# Nanobody variants against RsfS

The target is the ribosomal silencing factor RsfS from Bacteroidota.

Target sequence: MNKNEKITEKTKTAILEGIQKIKGKDITIIDLNTIHYTECGYFIICHGTSSTQVNSIARSVEETVKKETGEDAWHVEGMQNSIWVLLDFGEIVVHVFHQQARQFYNLEELWADAKFIKIDSEN

Starting nanobody (VHH), numbered sequentially along the chain: EVQLVESGGGLVQPGRSLTLSCAASGFTVEYALMGWYRQAPGKQRELVAAILSRGTNYADSVKGRFTISRDNAKNSIYLQMNSLRPEDTALYYCAALNFADANDYWGQGTQVTVSS

Predicted complex (target, then binder):
Amino acid sequence: MNKNEKITEKTKTAILEGIQKIKGKDITIIDLNTIHYTECGYFIICHGTSSTQVNSIARSVEETVKKETGEDAWHVEGMQNSIWVLLDFGEIVVHVFHQQARQFYNLEELWADAKFIKIDSEN
Amino acid sequence: EVQLVESGGGLVQPGRSLTLSCAASGFTVEYALMGWYRQAPGKQRELVAAILSRGTNYADSVKGRFTISRDNAKNSIYLQMNSLRPEDTALYYCAALNFADANDYWGQGTQVTVSS
């Protein structure tokens, strides 16, 4: 595993930890590396049941990634209304949805040809 | 005010190419979920291609023939359509989801007709 792959795996692990700390639901990794002509390696998708929870999950992800990797998000979008928050970490883009927005936008169907990895949370 | 304006449709022969454009105003396209949809007469509207940040995907029926792209400087997205077939005949719509207000927006559509 080269240096860039080790950094990406560390960032992925920190993102998952940040989501799980705030009980983010239905965590799904979309591995885009199996799709030709894409510039992004992964989407990580989860949801909260309120805008407050969505905001908290997004902040927890930023904090945990910074603590564990020293990395800031390249871009954050959607924090003000916290219906759909995007955090761009380059190779990995995190999507934190309000539950209803997740069902409406259905990113999983848009990228249905990719490899999906579900992170099963017992709580 | 959010607006999406499609252009580039027309009548073309099978096997030819066409480029559709969608100019956006009222938001920036760079991080929006943008897509091209199409609706043939008597059929449901279907996704053709989507772009979100740096990820793209396509309907199976257009893979290898159509390419979605984005030009952030012109605040526009494009659909390059190659090897056109009669079954690609449809009204093509540009669509966007704007993070700021979490609403979806649609253009009026541009007609593509592929006929001998």

All structures and changes in binding described here are computed predictions, not laboratory measurements.

## 1. L33W

L33W, in the nanobody's CDR1, scores below the starting design. L33 rests against a hydrophobic patch formed by the target's W84, L110 and W111, and with tryptophan there the model cannot place the nanobody reliably. The indole may be too bulky for the available space.

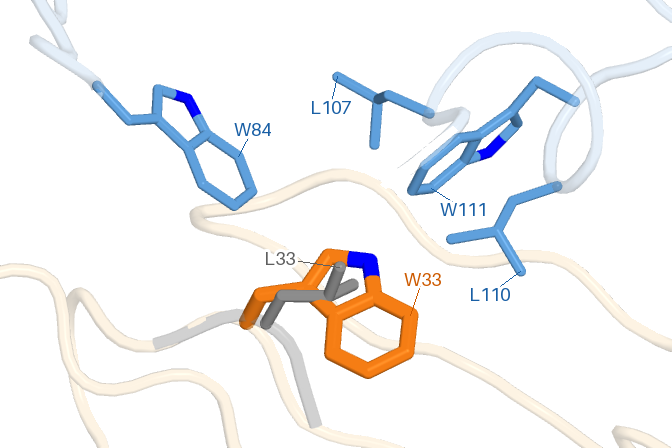
L33W beside target W84, L107, L110 and W111, with the old side chain in gray, the new one in orange and target residues in blue. Throughout, dashed lines are the polar contacts of just the one model drawn; the text goes by what most predictions agree on, which may be fewer bonds.

## 2. L33V

With L33V, computed binding goes down, and the start remains the running best. No dependable complex is predicted. Valine is hydrophobic but one carbon shorter than leucine, so it may fall short of the target's W84, L110 and W111.

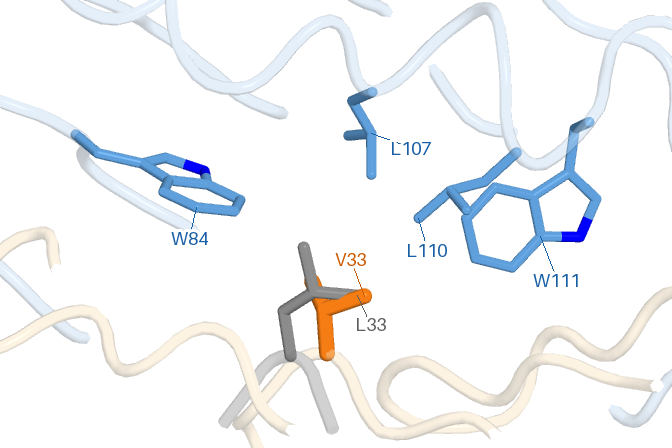
L33V with target residues W84, L107, L110 and W111.

## 3. R54S

The CDR2 mutant R54S is far less likely to bind than the start, by the model. R54 forms a salt bridge with target D88, packs against E39 and hydrogen-bonds to the backbones of E39 and G90. The mutant's binding mode is uncertain, but serine is probably too short to span these target loops.

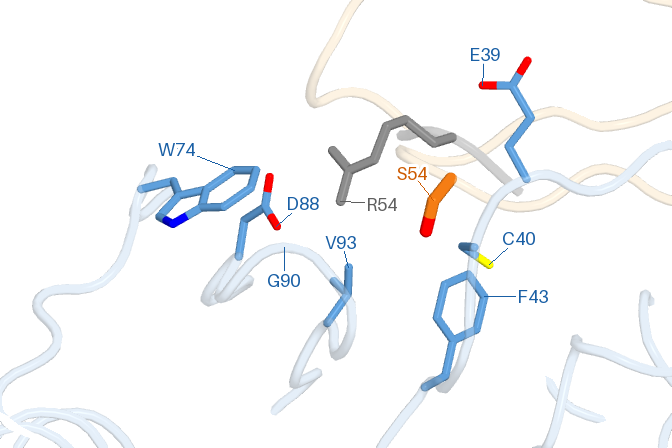
R54S and the target surface around E39, D88 and G90.

## 4. L33I

L33I scores far below the start and yields no trustworthy placement on the target. Isoleucine matches leucine in size and hydrophobicity but branches closer to the backbone. This suggests that shape matters beside target W84, L110 and W111.

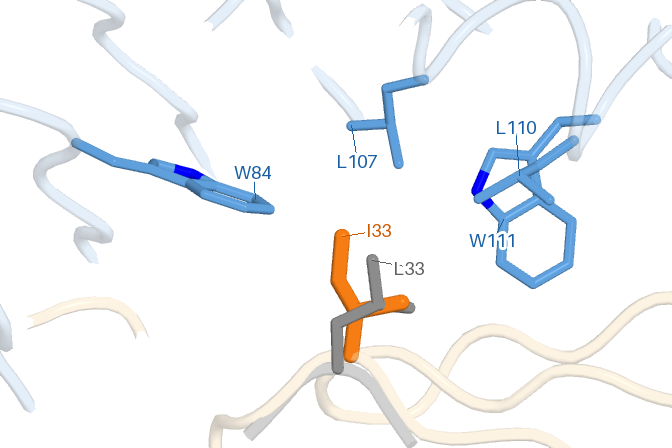
L33I next to the target's W84, L107, L110 and W111.

## 5. R54N

R54N leaves computed binding about unchanged and is not carried forward. Arginine's contacts, including the salt bridge to target D88, give way to hydrogen bonds with the backbones of target C40 and E91. Nanobody S53 and K63 also gain packing against target V93 and Y37, respectively. These contacts seem to compensate, so the positive charge appears replaceable.

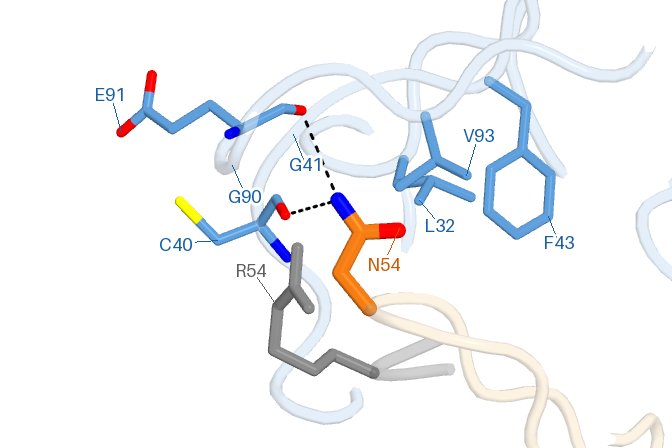
R54N among target residues including C40, G90, E91 and V93.

## 6. G55L

Computed binding goes down from the start with G55L, in CDR2. Glycine only grazes the target's T38, F43 and W111, and the leucine mutant has no reliably modelled complex. Any gap here may be too small for a branched side chain.

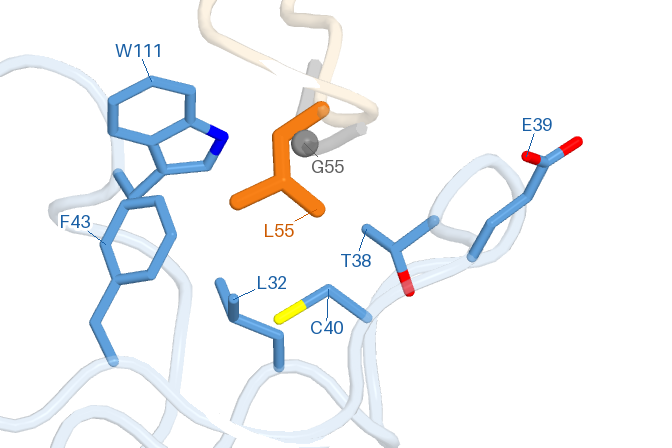
G55L with nearby target residues, including T38, F43 and W111.

## 7. G55A

G55A scores above the start and becomes the running best. The added methyl group packs against target F43 and W111, plausibly filling a small hydrophobic hollow that glycine leaves open. Elsewhere, nanobody N57 gains a hydrogen bond to target D113, and nanobody D60 no longer sits close to that like charge.

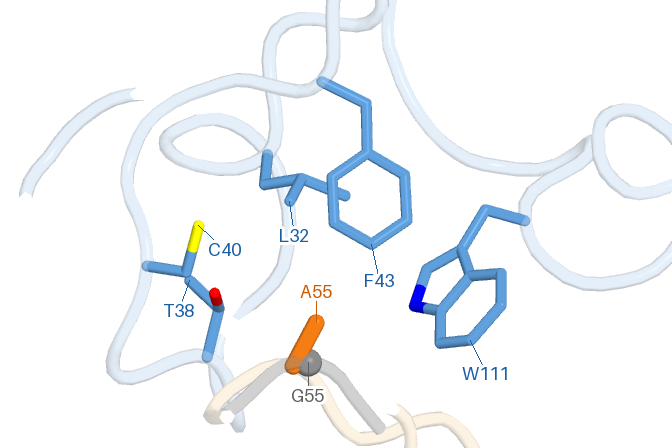
G55A alongside target T38, F43 and W111.

## 8. L33K

Adding L33K makes the running best less likely to bind, by the model. Lysine still lies against target W84 and L110 but loses W111, and the hydrophobic surroundings probably suit its charge poorly. Nanobody R54 also stops packing against target G90, and nanobody N57 loses its bond to target D113.

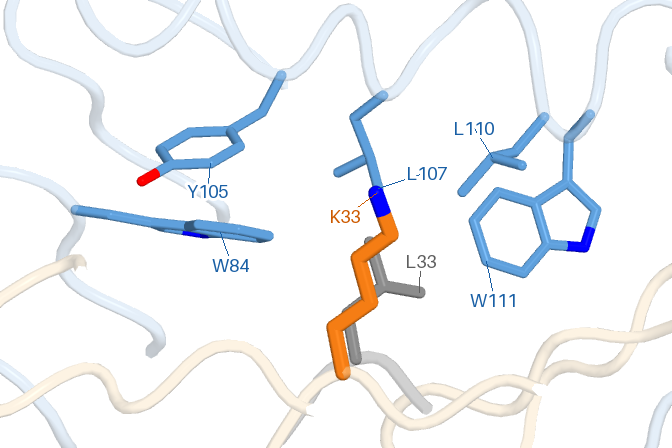
L33K shown with target W84, Y105, L110 and W111.

## 9. Y31R

The CDR1 substitution Y31R scores below the running best. Tyrosine lies across target H75, L86 and D88 and hydrogen-bonds to D88. Arginine trades all of this for packing and a salt bridge with target E77, apparently a poor exchange for the ring's broader contact.

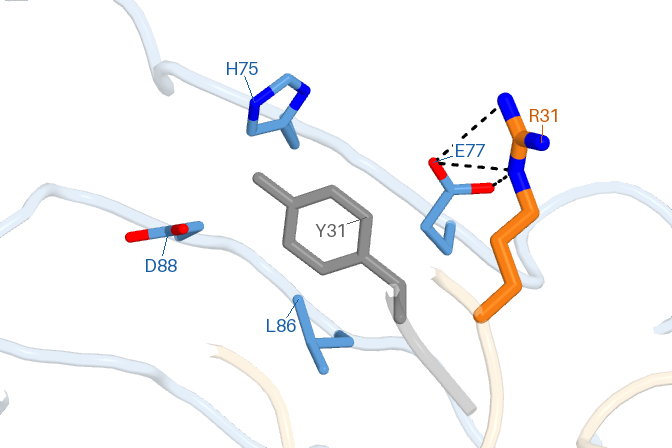
Y31R with target residues H75, E77, L86 and D88.

## 10. R54G

With R54G, computed binding goes down. The backbone hydrogen bond to target E39 survives, but the side chain's links to target D88 and G90 disappear. Nanobody N57 and Y58 also lose contacts with target D113 and Y37, respectively, suggesting that the effect spreads along CDR2.

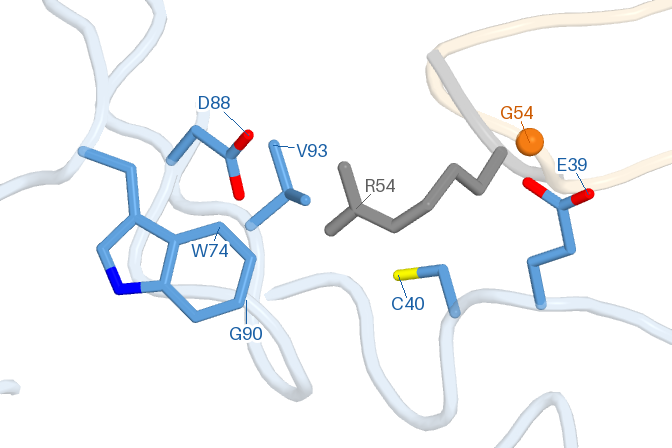
R54G near the target's E39, D88 and G90.

## 11. R54T

R54T scores below the running best, which still carries only G55A. Threonine hydrogen-bonds to target T38 and the C40 backbone in place of arginine's contacts, and nanobody N57 loses its bond to target D113. Unlike arginine and asparagine, it makes no bond to the target's G90–E91 backbone, which may explain the difference.

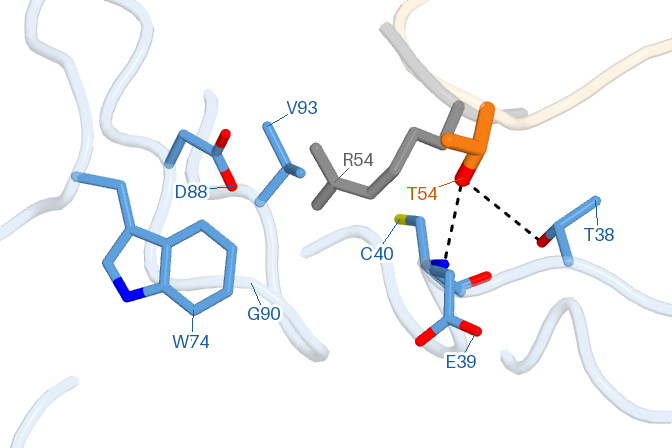
R54T with target residues including T38, C40, D88 and G90.

## 12. L97H

Computed binding goes up sharply with L97H, in CDR3, making G55A+L97H the running best. Histidine keeps leucine's packing against target W84 and Y105 and adds a hydrogen bond to Y105. Nanobody D104 also gains packing and a hydrogen bond with that tyrosine.

The gain comes despite losses in CDR1. Y31 picks up target E77 but gives up L86 and its hydrogen bond to D88, while nanobody L33 loses target W111. A flat ring at position 97 may fit the two aromatic neighbors better than leucine does, so the new hydrogen bond need not be the cause.

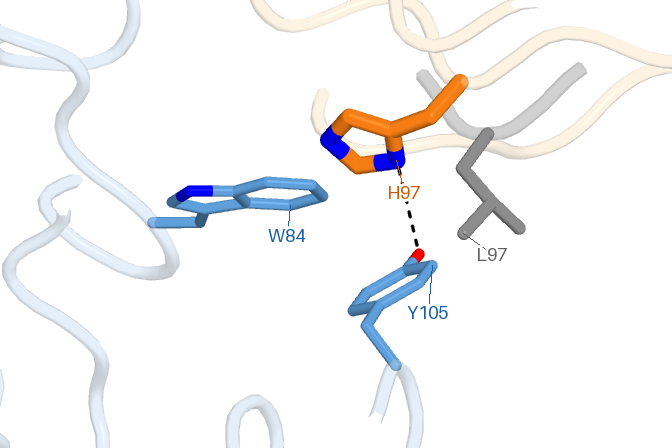
L97H beside target W84 and Y105.

## 13. Y31Q

By the model, the Y31Q mutant is less likely to bind than the running best. Glutamine touches target H75 and E77 just as tyrosine now does, so the contacts alone do not explain the drop. Taken with Y31R, it hints at a preference for a broad, rigid ring.

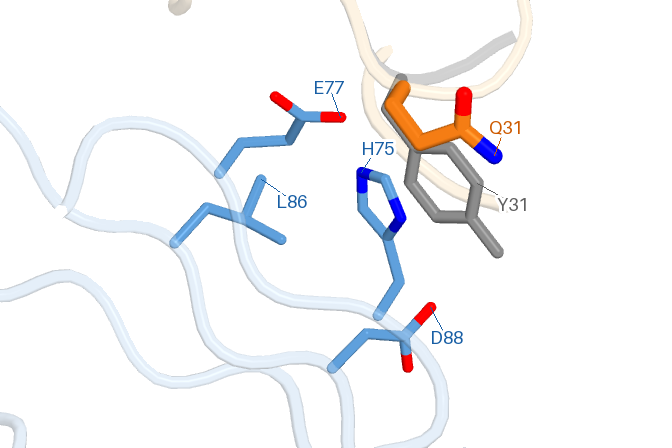
Y31Q and the target's H75, E77, L86 and D88.

## 14. L52Y

L52Y, in CDR2, scores far below the running best. Leucine nestles among target F43, W84, H95, L107 and W111, whereas tyrosine leaves the model without a convincing complex. This largely hydrophobic pocket probably cannot accommodate the larger ring and its hydroxyl.

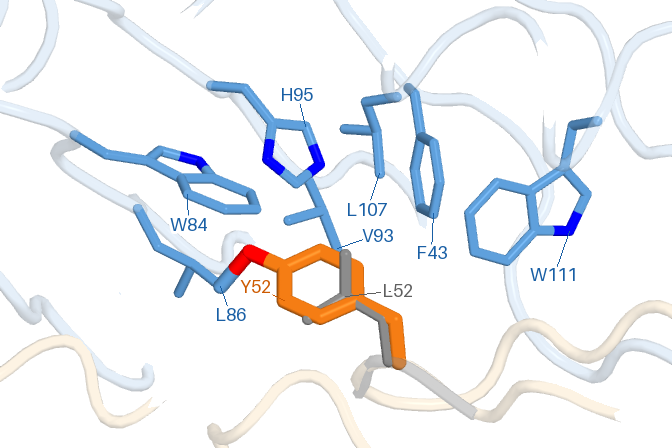
L52Y among target residues including F43, W84, H95, L107 and W111.

## 15. S53H

S53H, also in CDR2, scores about level with the running best and is not kept. Serine only brushes target L86 and V93, while histidine hydrogen-bonds to target D88. Nanobody Y31 recovers its contact with target L86 and its bond to D88, and nanobody R54 adds a bond to the target's E39 backbone. Framework residue L47 loses target L110. The extra polar contacts may do little more than repay the cost of shedding water.

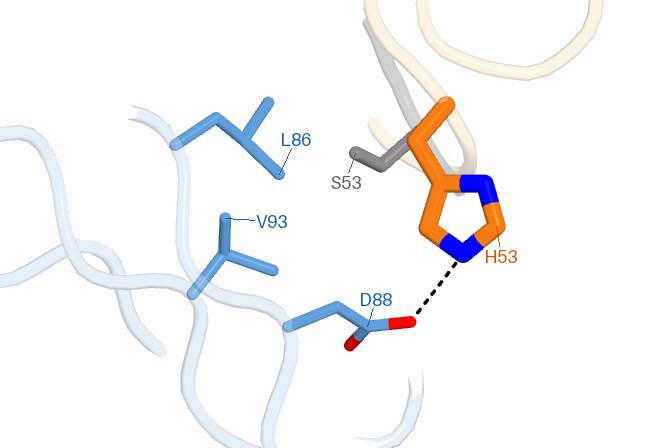
S53H with target L86, D88 and V93.

## 16. N57T

The CDR2 substitution N57T makes the nanobody more likely to bind, by the model, and G55A+N57T+L97H becomes the running best. Threonine retains the hydrogen bond to the target's L110 backbone and the contact with W111. It gives up the bond to target D113 but packs against L110, which nanobody L47 no longer touches. Its methyl group probably suits this hydrophobic edge better than an amide does.

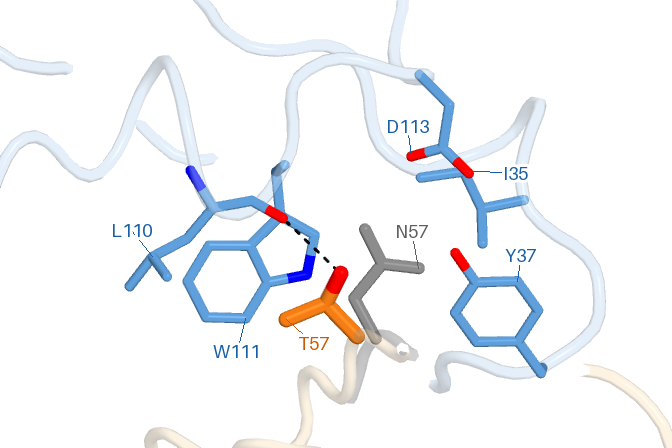
N57T near target Y37, L110, W111 and D113.

## 17. A55S

Computed binding goes down with A55S, so alanine stays. Serine keeps the packing against target F43 and W111 and adds a hydrogen bond to T38. Nanobody L52 exchanges target W84 for L86, and nanobody R54 gains packing against target W74 and G90. The cost may come from placing a hydroxyl in a hydrophobic hollow, or from the shift at L52.

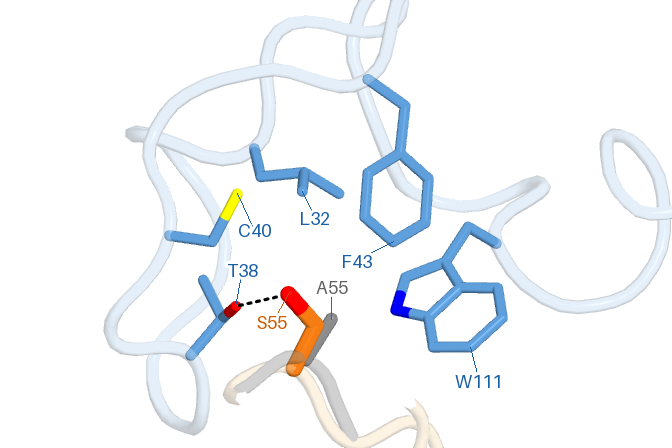
A55S beside the target's T38, F43 and W111.

## 18. H97F

The H97F mutant is about as likely to bind as the running best, by the model, and histidine is retained. Phenylalanine packs against target W84 and Y105 without histidine's hydrogen bond to Y105. The tie suggests that the flat ring matters more than that bond.

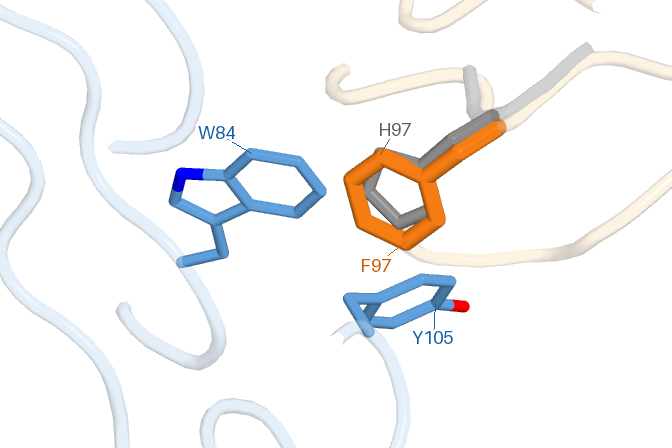
H97F with target residues W84 and Y105.

## Overall best design

G55A+N57T+L97H is the best design of the series. It scores far above the start, and its interface is predicted with confidence.

Final sequence: EVQLVESGGGLVQPGRSLTLSCAASGFTVEYALMGWYRQAPGKQRELVAAILSRATTYADSVKGRFTISRDNAKNSIYLQMNSLRPEDTALYYCAAHNFADANDYWGQGTQVTVSS

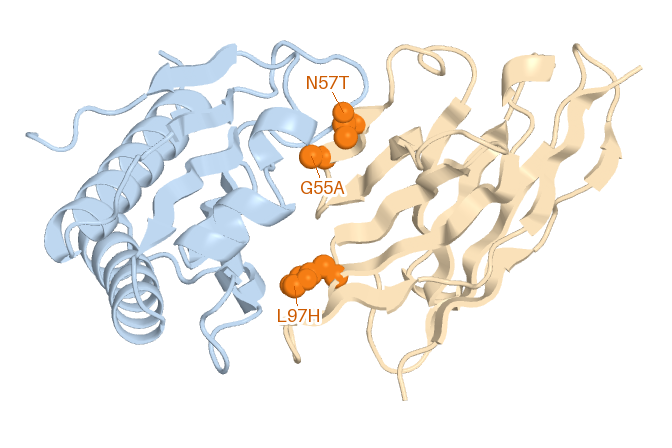
The whole final complex, with RsfS in pale blue, the nanobody in pale orange and the side chains of G55A+N57T+L97H as orange spheres.

## What the predictions favor against RsfS

The predictions favor closely fitted packing on the target's hydrophobic surface around F43, W84, Y105, L110 and W111. On the nanobody, this means leucine at 33 and 52, a small nonpolar alanine at 55, and a flat ring, histidine or phenylalanine, at 97. Threonine at 57 combines packing with a hydrogen bond to the target backbone. Nanobody F99 also covers target W84 and L86, although no mutant tests it.

Along the more polar edge, the model prefers tyrosine at nanobody position 31, against target H75, E77 and D88. At position 54 it favors a side chain that bonds to the target's G90–E91 backbone: arginine, or asparagine, which scores about the same in the starting design.

The substitutions to avoid are bulkier, beta-branched or charged residues at 33, tyrosine at 52, leucine or serine at 55, glycine, serine or threonine at 54, and arginine or glutamine at 31. A new hydrogen bond or salt bridge is not enough to raise computed binding here, and each substitution that does raise it appears to improve the fit against hydrophobic or aromatic target side chains.